Scientist: The target is a haloacid dehalogenase from Alkalispirochaeta: MRGAVAIFDIDSTIMDTAPRNFRILREVAREYPVIAPAVEQLSVGDMGWNILDALETRMALPESLTRDISRFWSERFFTNHYALEDAPYQGVAEILWWIQREGGLLVYLTGRDEPGMAEGTRESFLRANLPAGEGTRFILKPDFETPDLVFKRRALEDIACLGTVWIAVENEPVNANLFARTFPDARVLLIDTITSPNPEIPDPEVIRFCRYGPD

The starting nanobody, numbered sequentially along its chain, is: QVQLVESGGGLVQPGGSLRLSCAASGFTVSSYTMGWFRQDPGKEREFVAALSAEGDRTAYADSVKGRFTISRDNAKNTLYLQMNNPKPEDTAVYYCARNFVGRLSLSNDYYIYWGQGTQVTVSS

Predicted starting complex, target first:
């Protein structure tokens, strides 16, 4: 790992956001009791990208309720406090520590915004015993309003100055494709976890996997 | 059932103008952040403009600032993109999109409802 850089996304790549979403879903049920019976039929394993999709498997949602739940969610999901609900995916910690021990630089490149989530992100890594000190770099979006792809494109230019990117890991095909086009000599891995409903087709060179393993 | 239908695309000369429309049904357009994106074949979707649910905040890609204006008509439940002084590089399929929530400039990943797109061609 001699001057080597490894890039990891955080949400749905290192950290499983299902516990964060499930906590929010239970809390919104207290605010809107009409959904409580449906929420009681759900578990953290039912959470995907969109808490409304999970809820709609159990009940019909009128537009006004959908709007209110979406607002409730957005007010909580993108915060330090709720980021602490995240749990790392099984096997990811071992890989991150292996890269660290081999002398690689870990760059965590995330669409989380600095003002809203930087503190909670760092704290969640410490609580989960993930590498977060020397040999790591957290790169967060400077503000909530910056589009993720614009931010990540600019950040990759800066990351290229840190060393030779040999691996990049993402859960969103659009971001994986950006990494592969930016770093053609790197291995770009796409984990099959939670993705947005508008996925791009991964470029042919992008390597797909389902879970972290002893590889 | 959420639907977004773009219209108003076509051929336009450089320096001219064109207004795209996005008719929304199944939701109230003023309840969500709405956006315009564009895409060339074989490339990723590019952010163009967004308008917050409350209508008081806008965001624009640098390439279109000062030339394009996002707006809406709440009575008609319709989003607009006014394209002034278009350039050949503005040639693309333009998509209307609804964000999951009303907050401005959420991740592109949170624009989860999309129209079919309308072609804009700026002649050289």
């Amino acid at each position: 790992m001699r001057g080597a850089v490894a890039i990891f996304d955080i949400d749905s790549t290192i950290m499983d956001t299902a516990p964060r979403n499930f906590r929010i879903l239970r809390e919104v049920a207290r605010e809107y009791p009409v959904i409580a019976p449906a929420v009681e039929q759900l578990s953290v394993g039912d959470m995907g990208w969109n808490i409304l999709d999970a809820l709609e498997t159990r009940m019909a949602l009128p537009e006004s309720l959908t709007r209110d739940i979406s607002r409730f969610w957005s007010e909580r999901f993108f915060t330090n406090h709720y980021a602490l609900e995240d749990a790392p995916y099984q096997g990811v910690a071992e890989i991150l520590w292996w890269i660290q021990r081999e002398g690689g630089l870990l760059v965590y490149l995330t669409g989380r915004d600095e003002p809203g989530m930087a503190e909670g992100t760092r704290e969640s890594f410490l609580r989960a015993n993930l590498p977060a000190g020397e040999g790591t770099r957290f790169i967060l979006k400077p503000d909530f309003e910056t589009p993720d792809l614009v931010f990540k494109r600019r950040a990759l230019e800066d990351i290229a100055c840190l060393g030779t990117v040999w691996i990049a890991v993402e859960n969103e095909p659009v971001n994986a494709n950006l990494f592969a086009r930016t770093f053609p000599d790197a291995r770009v891995l796409l984990i099959d976890t939670i993705t947005s409903p508008n996925p791009e087709i991964p470029d042919p060179e992008v390597i797909r996997f389902c879970r972290y393993g002893p590889d | 059932q959420v639907q977004l239908v773009e219209s108003g695309g076509g051929l336009v000369q450089p320096g001219g103008s064109l207004r795209l429309s996005c008719a929304a049904s199944g939701f109230t357009v003023s309840s969500y952040t709405m956006g315009w994106f564009r895409q060339d074949p074989g490339k990723e979707r590019e952010f163009v403009a967004a308008l917050s649910a409350e209508g008081d905040r806008t965001a624009y890609a640098d390439s279109v600032k000062g030339r394009f204006t996002i707006s809406r008509d709440n009575a008609k439940n319709t989003l607009y993109l006014q394209m002034n002084n278009p350039k050949p590089e503005d040639t693309a399929v333009y998509y209307c999109a609804r964000n999951f929530v009303g907050r401005l400039s959420l991740s592109n990943d949170y624009y989860i409802y999309w129209g079919q797109g309308t072609q804009v061609t700026v002649s050289s």

Every structure and binding outcome here is computed, not measured.

Is binding lost with F100->L + S107->M? In the binder's CDR3, F100 rests against target W49, N50, L52 and W73, and S107 hydrogen-bonds to target D148.

Colleague: Yes, predicted binding declines, and no reliable pose emerges. Leucine offers less surface to the tryptophans and methionine lacks a hydroxyl, so either could be responsible. The starting design remains the reference.

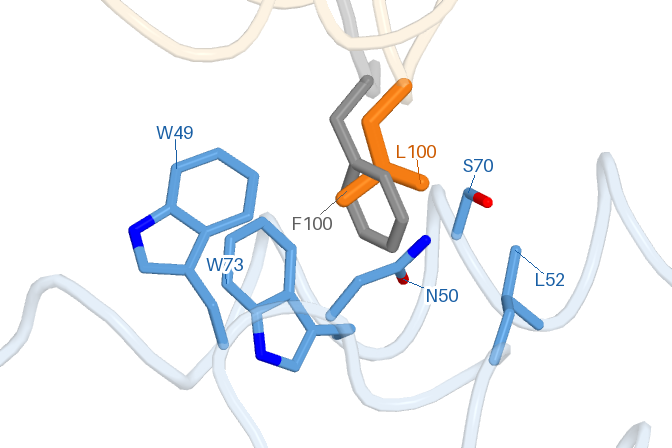
F100->L beside target W49, N50, L52 and W73, with the old side chain gray, the new one orange and target residues blue. Only one of the repeated predictions is pictured each time, with dashes for its possible hydrogen bonds; the text follows the consensus of the predictions, so the two can differ.

Scientist: With F27->Y + S105->D + Y110->T, would the binder hold more firmly? F27 in CDR1 grazes target E63. In CDR3, S105 brushes target F144 and E145, and Y110 leans on target F78.

Colleague: No, less firmly, the prediction says, and its placement becomes uncertain. Losing the ring at 110 or putting an acid near target E145 could each hurt.

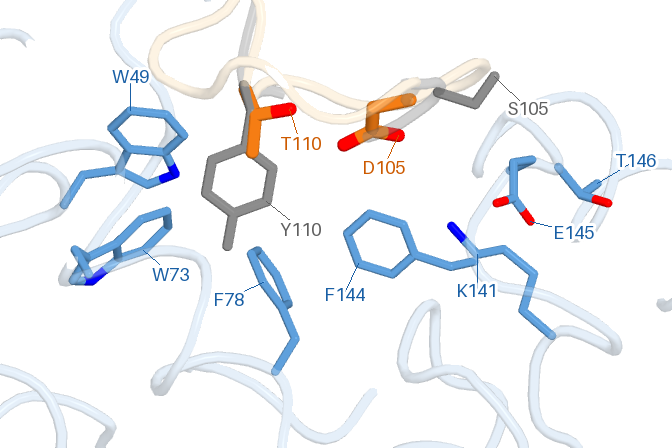
Y110->T and S105->D overlaid on the reference pose, near target F78, F144 and E145.

Scientist: Is D109->L expected to increase affinity? This CDR3 aspartate touches target E172 and lies near D148, both also negative.

Colleague: No, little change is expected, so the reference stands. Leucine contacts target E172 and S196. Any relief from repulsion may be offset by putting a greasy group in polar surroundings.

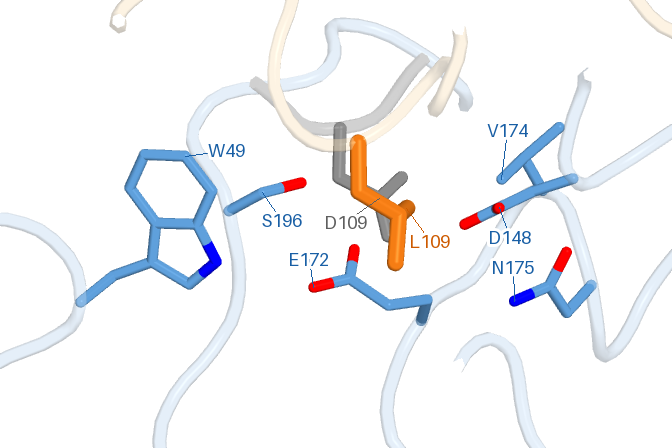
D109->L near target D148, E172 and S196.

Scientist: How does L106->I + Y110->R + I112->G affect the bound state? Within CDR3, L106 has no consistent partner, Y110 meets target F78, and I112 lies against target W49 and P197.

Colleague: It is predicted to be destabilised, with no dependable pose. Stripping two hydrophobic contacts is a plausible cause, though the swaps can't be separated.

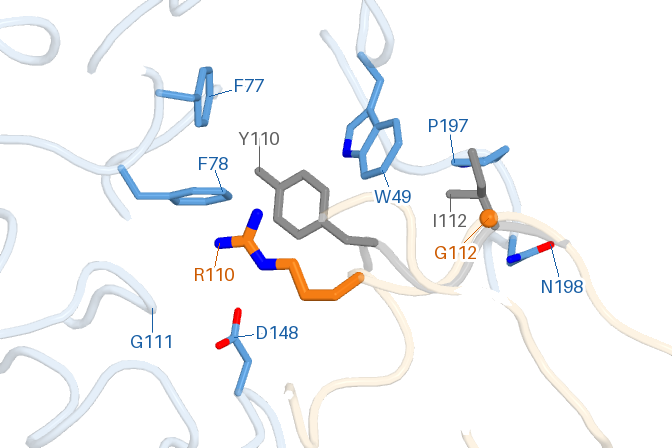
Y110->R and I112->G overlaid on the reference pose, near target W49, F78 and P197.

Scientist: Is S31->D + S107->T + N108->E harmful or helpful? S31 in CDR1 skims target R67, S107 hydrogen-bonds to target D148, and N108 hardly reaches target L149.

Colleague: Helpful, by prediction, and this becomes the reference. D31 forms a salt bridge with target R67. T107 bonds to both the side chain and backbone of target D148, while E108 has no lasting contact. Binder V101 also gains target F78 and F144, and S105 settles against F144. No single swap can take the credit.

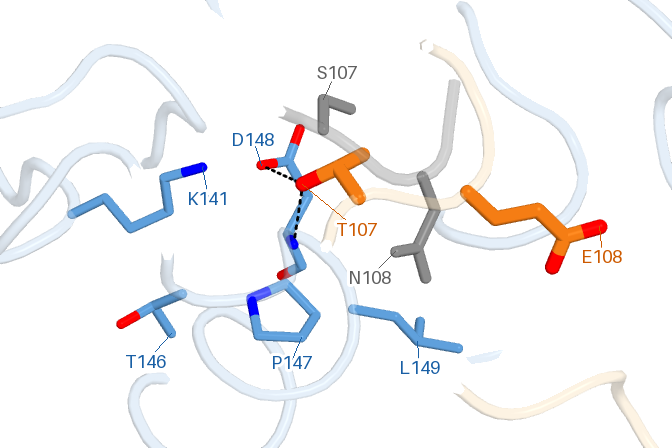
S107->T and N108->E near target P147, D148 and L149.

Scientist: Quick question: does S105->T + D109->S improve binding? S105 sits on target F144, while D109 now hydrogen-bonds to target S196, still near E172.

Colleague: Yes, predicted binding goes up, and both carry forward. T105 keeps target F144, and S109 only grazes target W49, S196 and P197. The added methyl may help, as may shedding the charge without adding bulk.

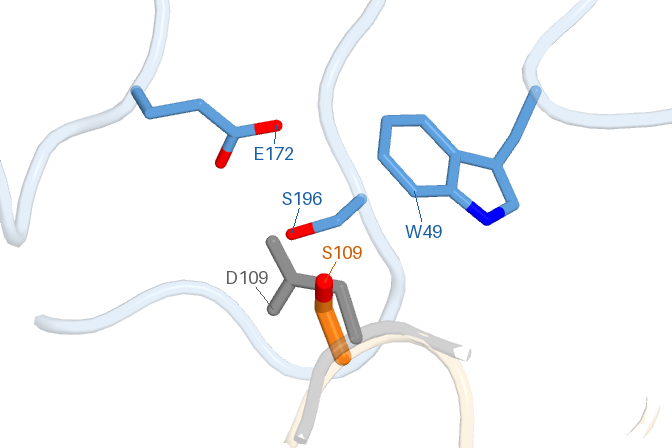
D109->S near target W49, E172 and S196.

Scientist: Is binding lost with L106->V? L106 now lies against target E145 and P147, with a backbone-to-backbone hydrogen bond to E145.

Colleague: Yes, predicted binding falls sharply, and no trustworthy pose remains. Valine is shorter and branches next to the backbone, so it may fit this target loop poorly. Leucine stays.

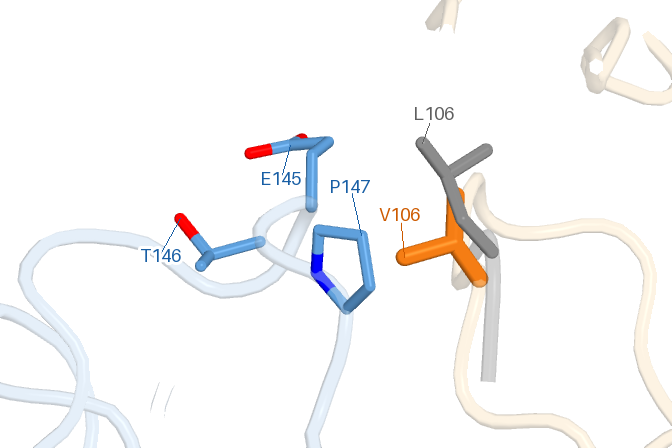
L106->V beside target E145, T146 and P147.

Scientist: Would T105->I give a firmer hold? The threonine contacts target F144.

Colleague: Yes, firmer in the model, making this the reference. Isoleucine reaches both target F78 and F144, and a hydrocarbon probably suits those rings better than a hydroxyl. Binder R103 gains a hydrogen bond to target S74's backbone. The gain comes despite losing L106's backbone bond and a salt bridge from binder R98 to target E63.

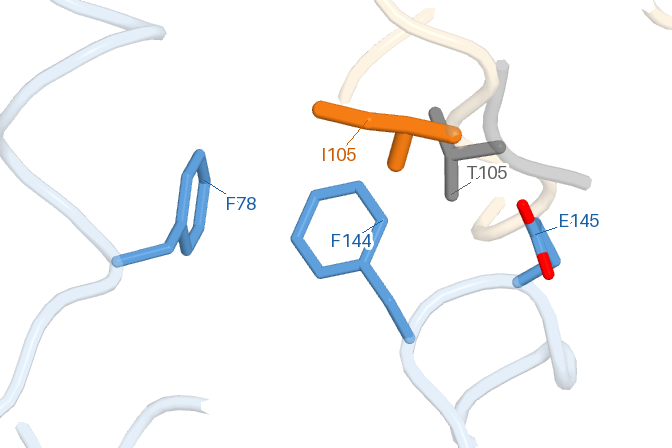
T105->I near target F78, F144 and E145.

Scientist: Is Y110->W expected to increase affinity? The tyrosine now nestles against target W49, W73 and F78.

Colleague: No, a large decrease is expected. Tryptophan touches the same residues, so the contacts don't explain it. Perhaps the larger ring fits awkwardly.

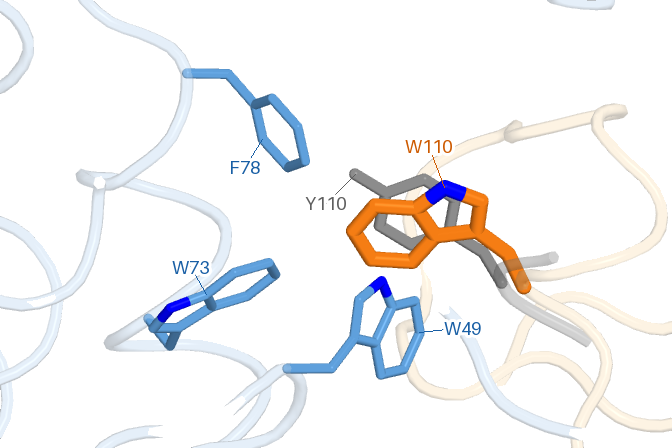
Y110->W among target W49, W73 and F78.

Scientist: What does Y110->N, replacing that same tyrosine, do to the bound state?

Colleague: It is strongly destabilised in the prediction, and the binder has no convincing placement. A small polar amide probably can't cover those aromatics. Given the tryptophan result, the site seems to need tyrosine's particular size and shape.

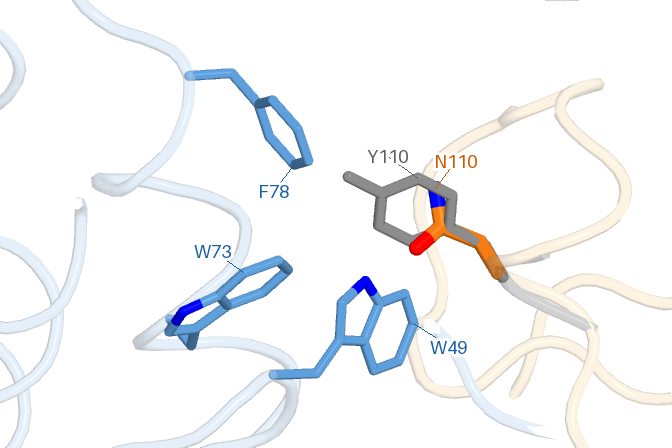
Y110->N overlaid on the reference pose, among target W49, W73 and F78.

Scientist: Is S109->G harmful or helpful? The serine makes only glancing contact with target W49, S196 and P197.

Colleague: Neither, going by the prediction. Glycine brushes the same residues, suggesting the hydroxyl contributes little. The reference keeps serine.

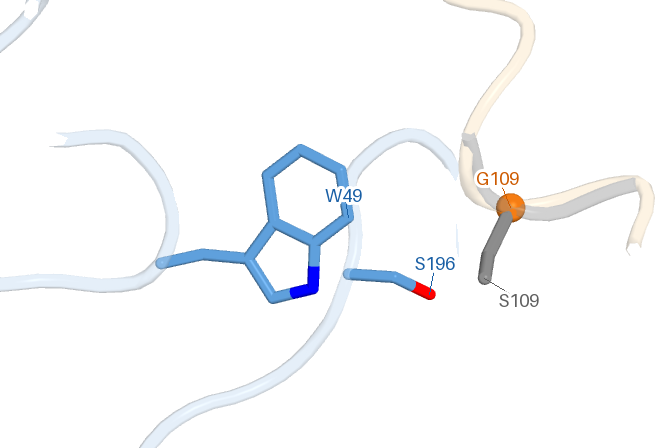
S109->G near target W49 and S196.

Scientist: Does L104->F make it bind better? This CDR3 leucine rests on target E145.

Colleague: No, predicted binding stays about the same, so leucine remains. Phenylalanine also rests on E145, and binder F100 loses a backbone hydrogen bond to target S70. A ring seems to gain little against a glutamate.

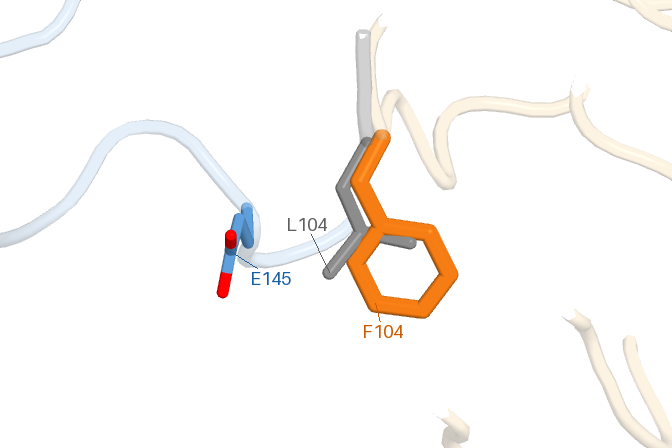
L104->F beside target E145.

Scientist: Is binding lost by reverting with D31->S? The aspartate is salt-bridged to target R67.

Colleague: No, it's predicted to be preserved. Serine still touches R67, without the bridge. Binder T28 gains a backbone bond to target E63 as Y32 lets go of it, and F100 trades target L52 for W49. The bridge looks dispensable here, though the reference retains D31.

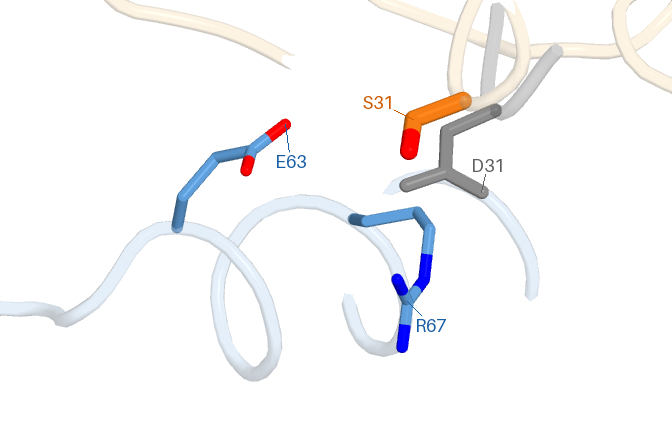
D31->S near target E63 and R67.

Scientist: With R103->H + L104->I + Y110->N, would the grip be firmer? R103 bonds to target S74's backbone and lies on F144, L104 meets target E145, and Y110 contacts the target's aromatic cluster.

Colleague: No, the computed grip is far weaker, with no settled pose. Y110->N did that alone, so this says little about the other swaps.

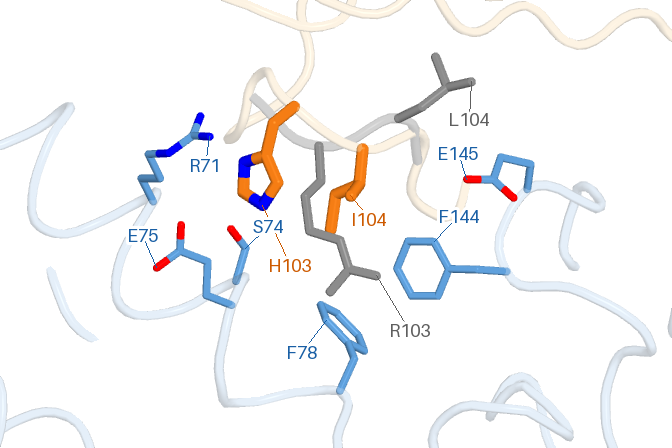
R103->H and L104->I near target S74, F144 and E145.

Scientist: Is V101->P expected to increase affinity? This CDR3 valine lies against S70, W73 and S74 on a target helix.

Colleague: Yes, an increase is expected, and it becomes the reference. Proline contacts target S70 and R71, and its backbone hydrogen-bonds to S74. Binder E44 gains target L149 and S109 gains target W49, although F100 and R103 each lose a hydrogen bond, F100 leaves target L52, and E108 nears the like-charged target E200. Proline may stiffen the loop in a useful shape.

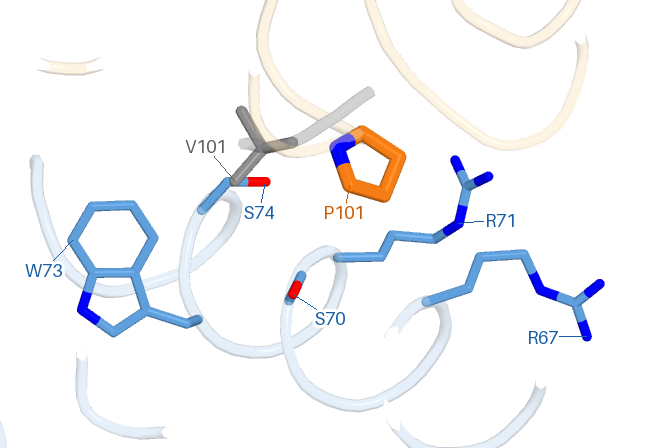
V101->P beside target S70, R71, W73 and S74.

Scientist: How would you characterise the effect of F27->S + A53->Y + S109->L on the bound state? F27 grazes target E63, A53 in CDR2 just reaches target R71, and S109 sits against target W49.

Colleague: It is greatly destabilised in the model. Yet Y53 hydrogen-bonds to target R71, L109 contacts target W49, E172 and S196, and S27 still grazes E63. Binder Y32 loses target R67, but the contacts hardly explain so large a drop. Removing F27 might disturb CDR1's own packing.

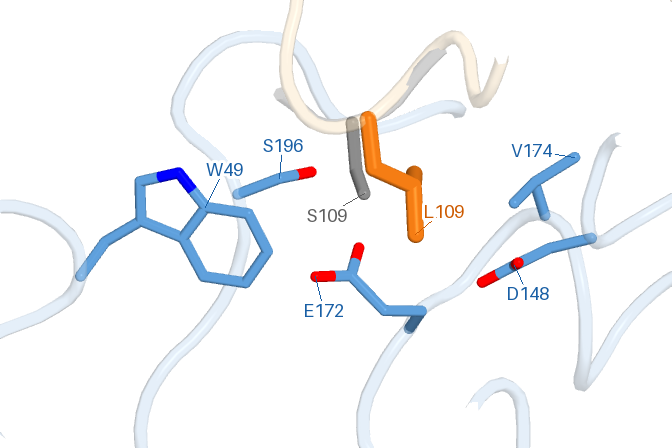
S109->L near target W49, E172 and S196.

Scientist: Is F27->Y alone harmful or helpful? The phenylalanine is still only skimming target E63.

Colleague: Neither, as predicted. Tyrosine skims it too, so the hydroxyl appears to add nothing, and the reference is unchanged.

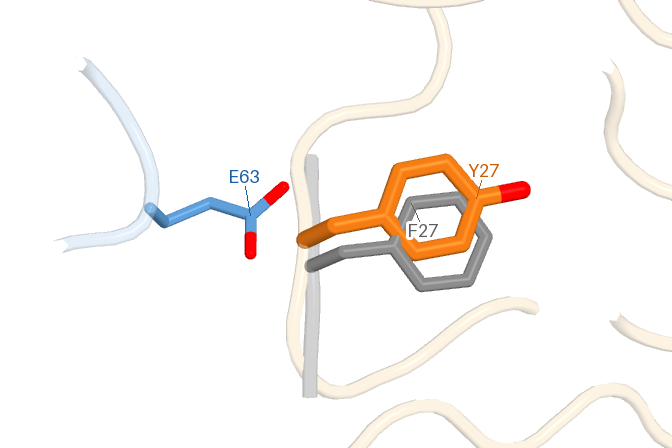
F27->Y near target E63.

Scientist: Which candidate is best overall?

Colleague: The one carrying S31->D + V101->P + S105->I + S107->T + N108->E + D109->S. It has a confidently modelled interface and is predicted to bind far better than the start: QVQLVESGGGLVQPGGSLRLSCAASGFTVSDYTMGWFRQDPGKEREFVAALSAEGDRTAYADSVKGRFTISRDNAKNTLYLQMNNPKPEDTAVYYCARNFPGRLILTESYYIYWGQGTQVTVSS

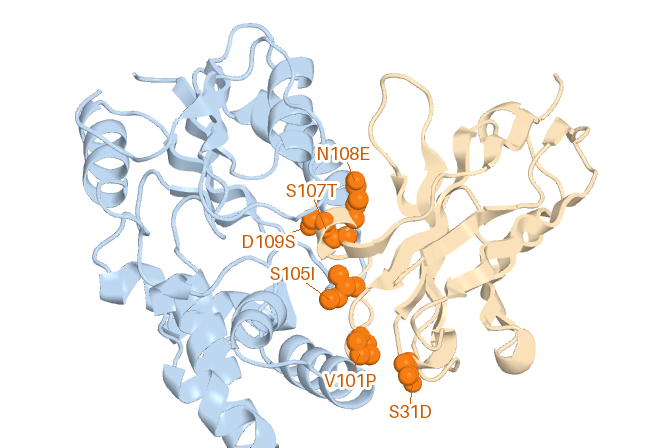
The final complex, with the target pale blue, the binder pale orange and side chains that differ from the start as orange spheres.

Scientist: What does this target want from a binder?

Colleague: The predictions favor a CDR3 fitted closely to the target's aromatic residues: tyrosine at 110 against W49, W73 and F78, and hydrophobic isoleucine at 105 against F78 and F144. They also favor proline at 101 beside the target helix and leucine at 106 along target E145 and P147. Phenylalanine at 100, a hydroxyl at 107 for target D148, and isoleucine at 112 on target P197 look worth keeping, though none was changed alone.

Around that core, binder E44 pairs with target R153 and R181, E54 with target R71, and R57 with target E145, all untested by swaps. Positions 27, 31, 104 and 109 tolerate some variation, and small neutral residues suit 109. The clearest things to avoid are tryptophan or asparagine at 110, valine at 106, and assuming that extra contacts mean stronger predicted binding.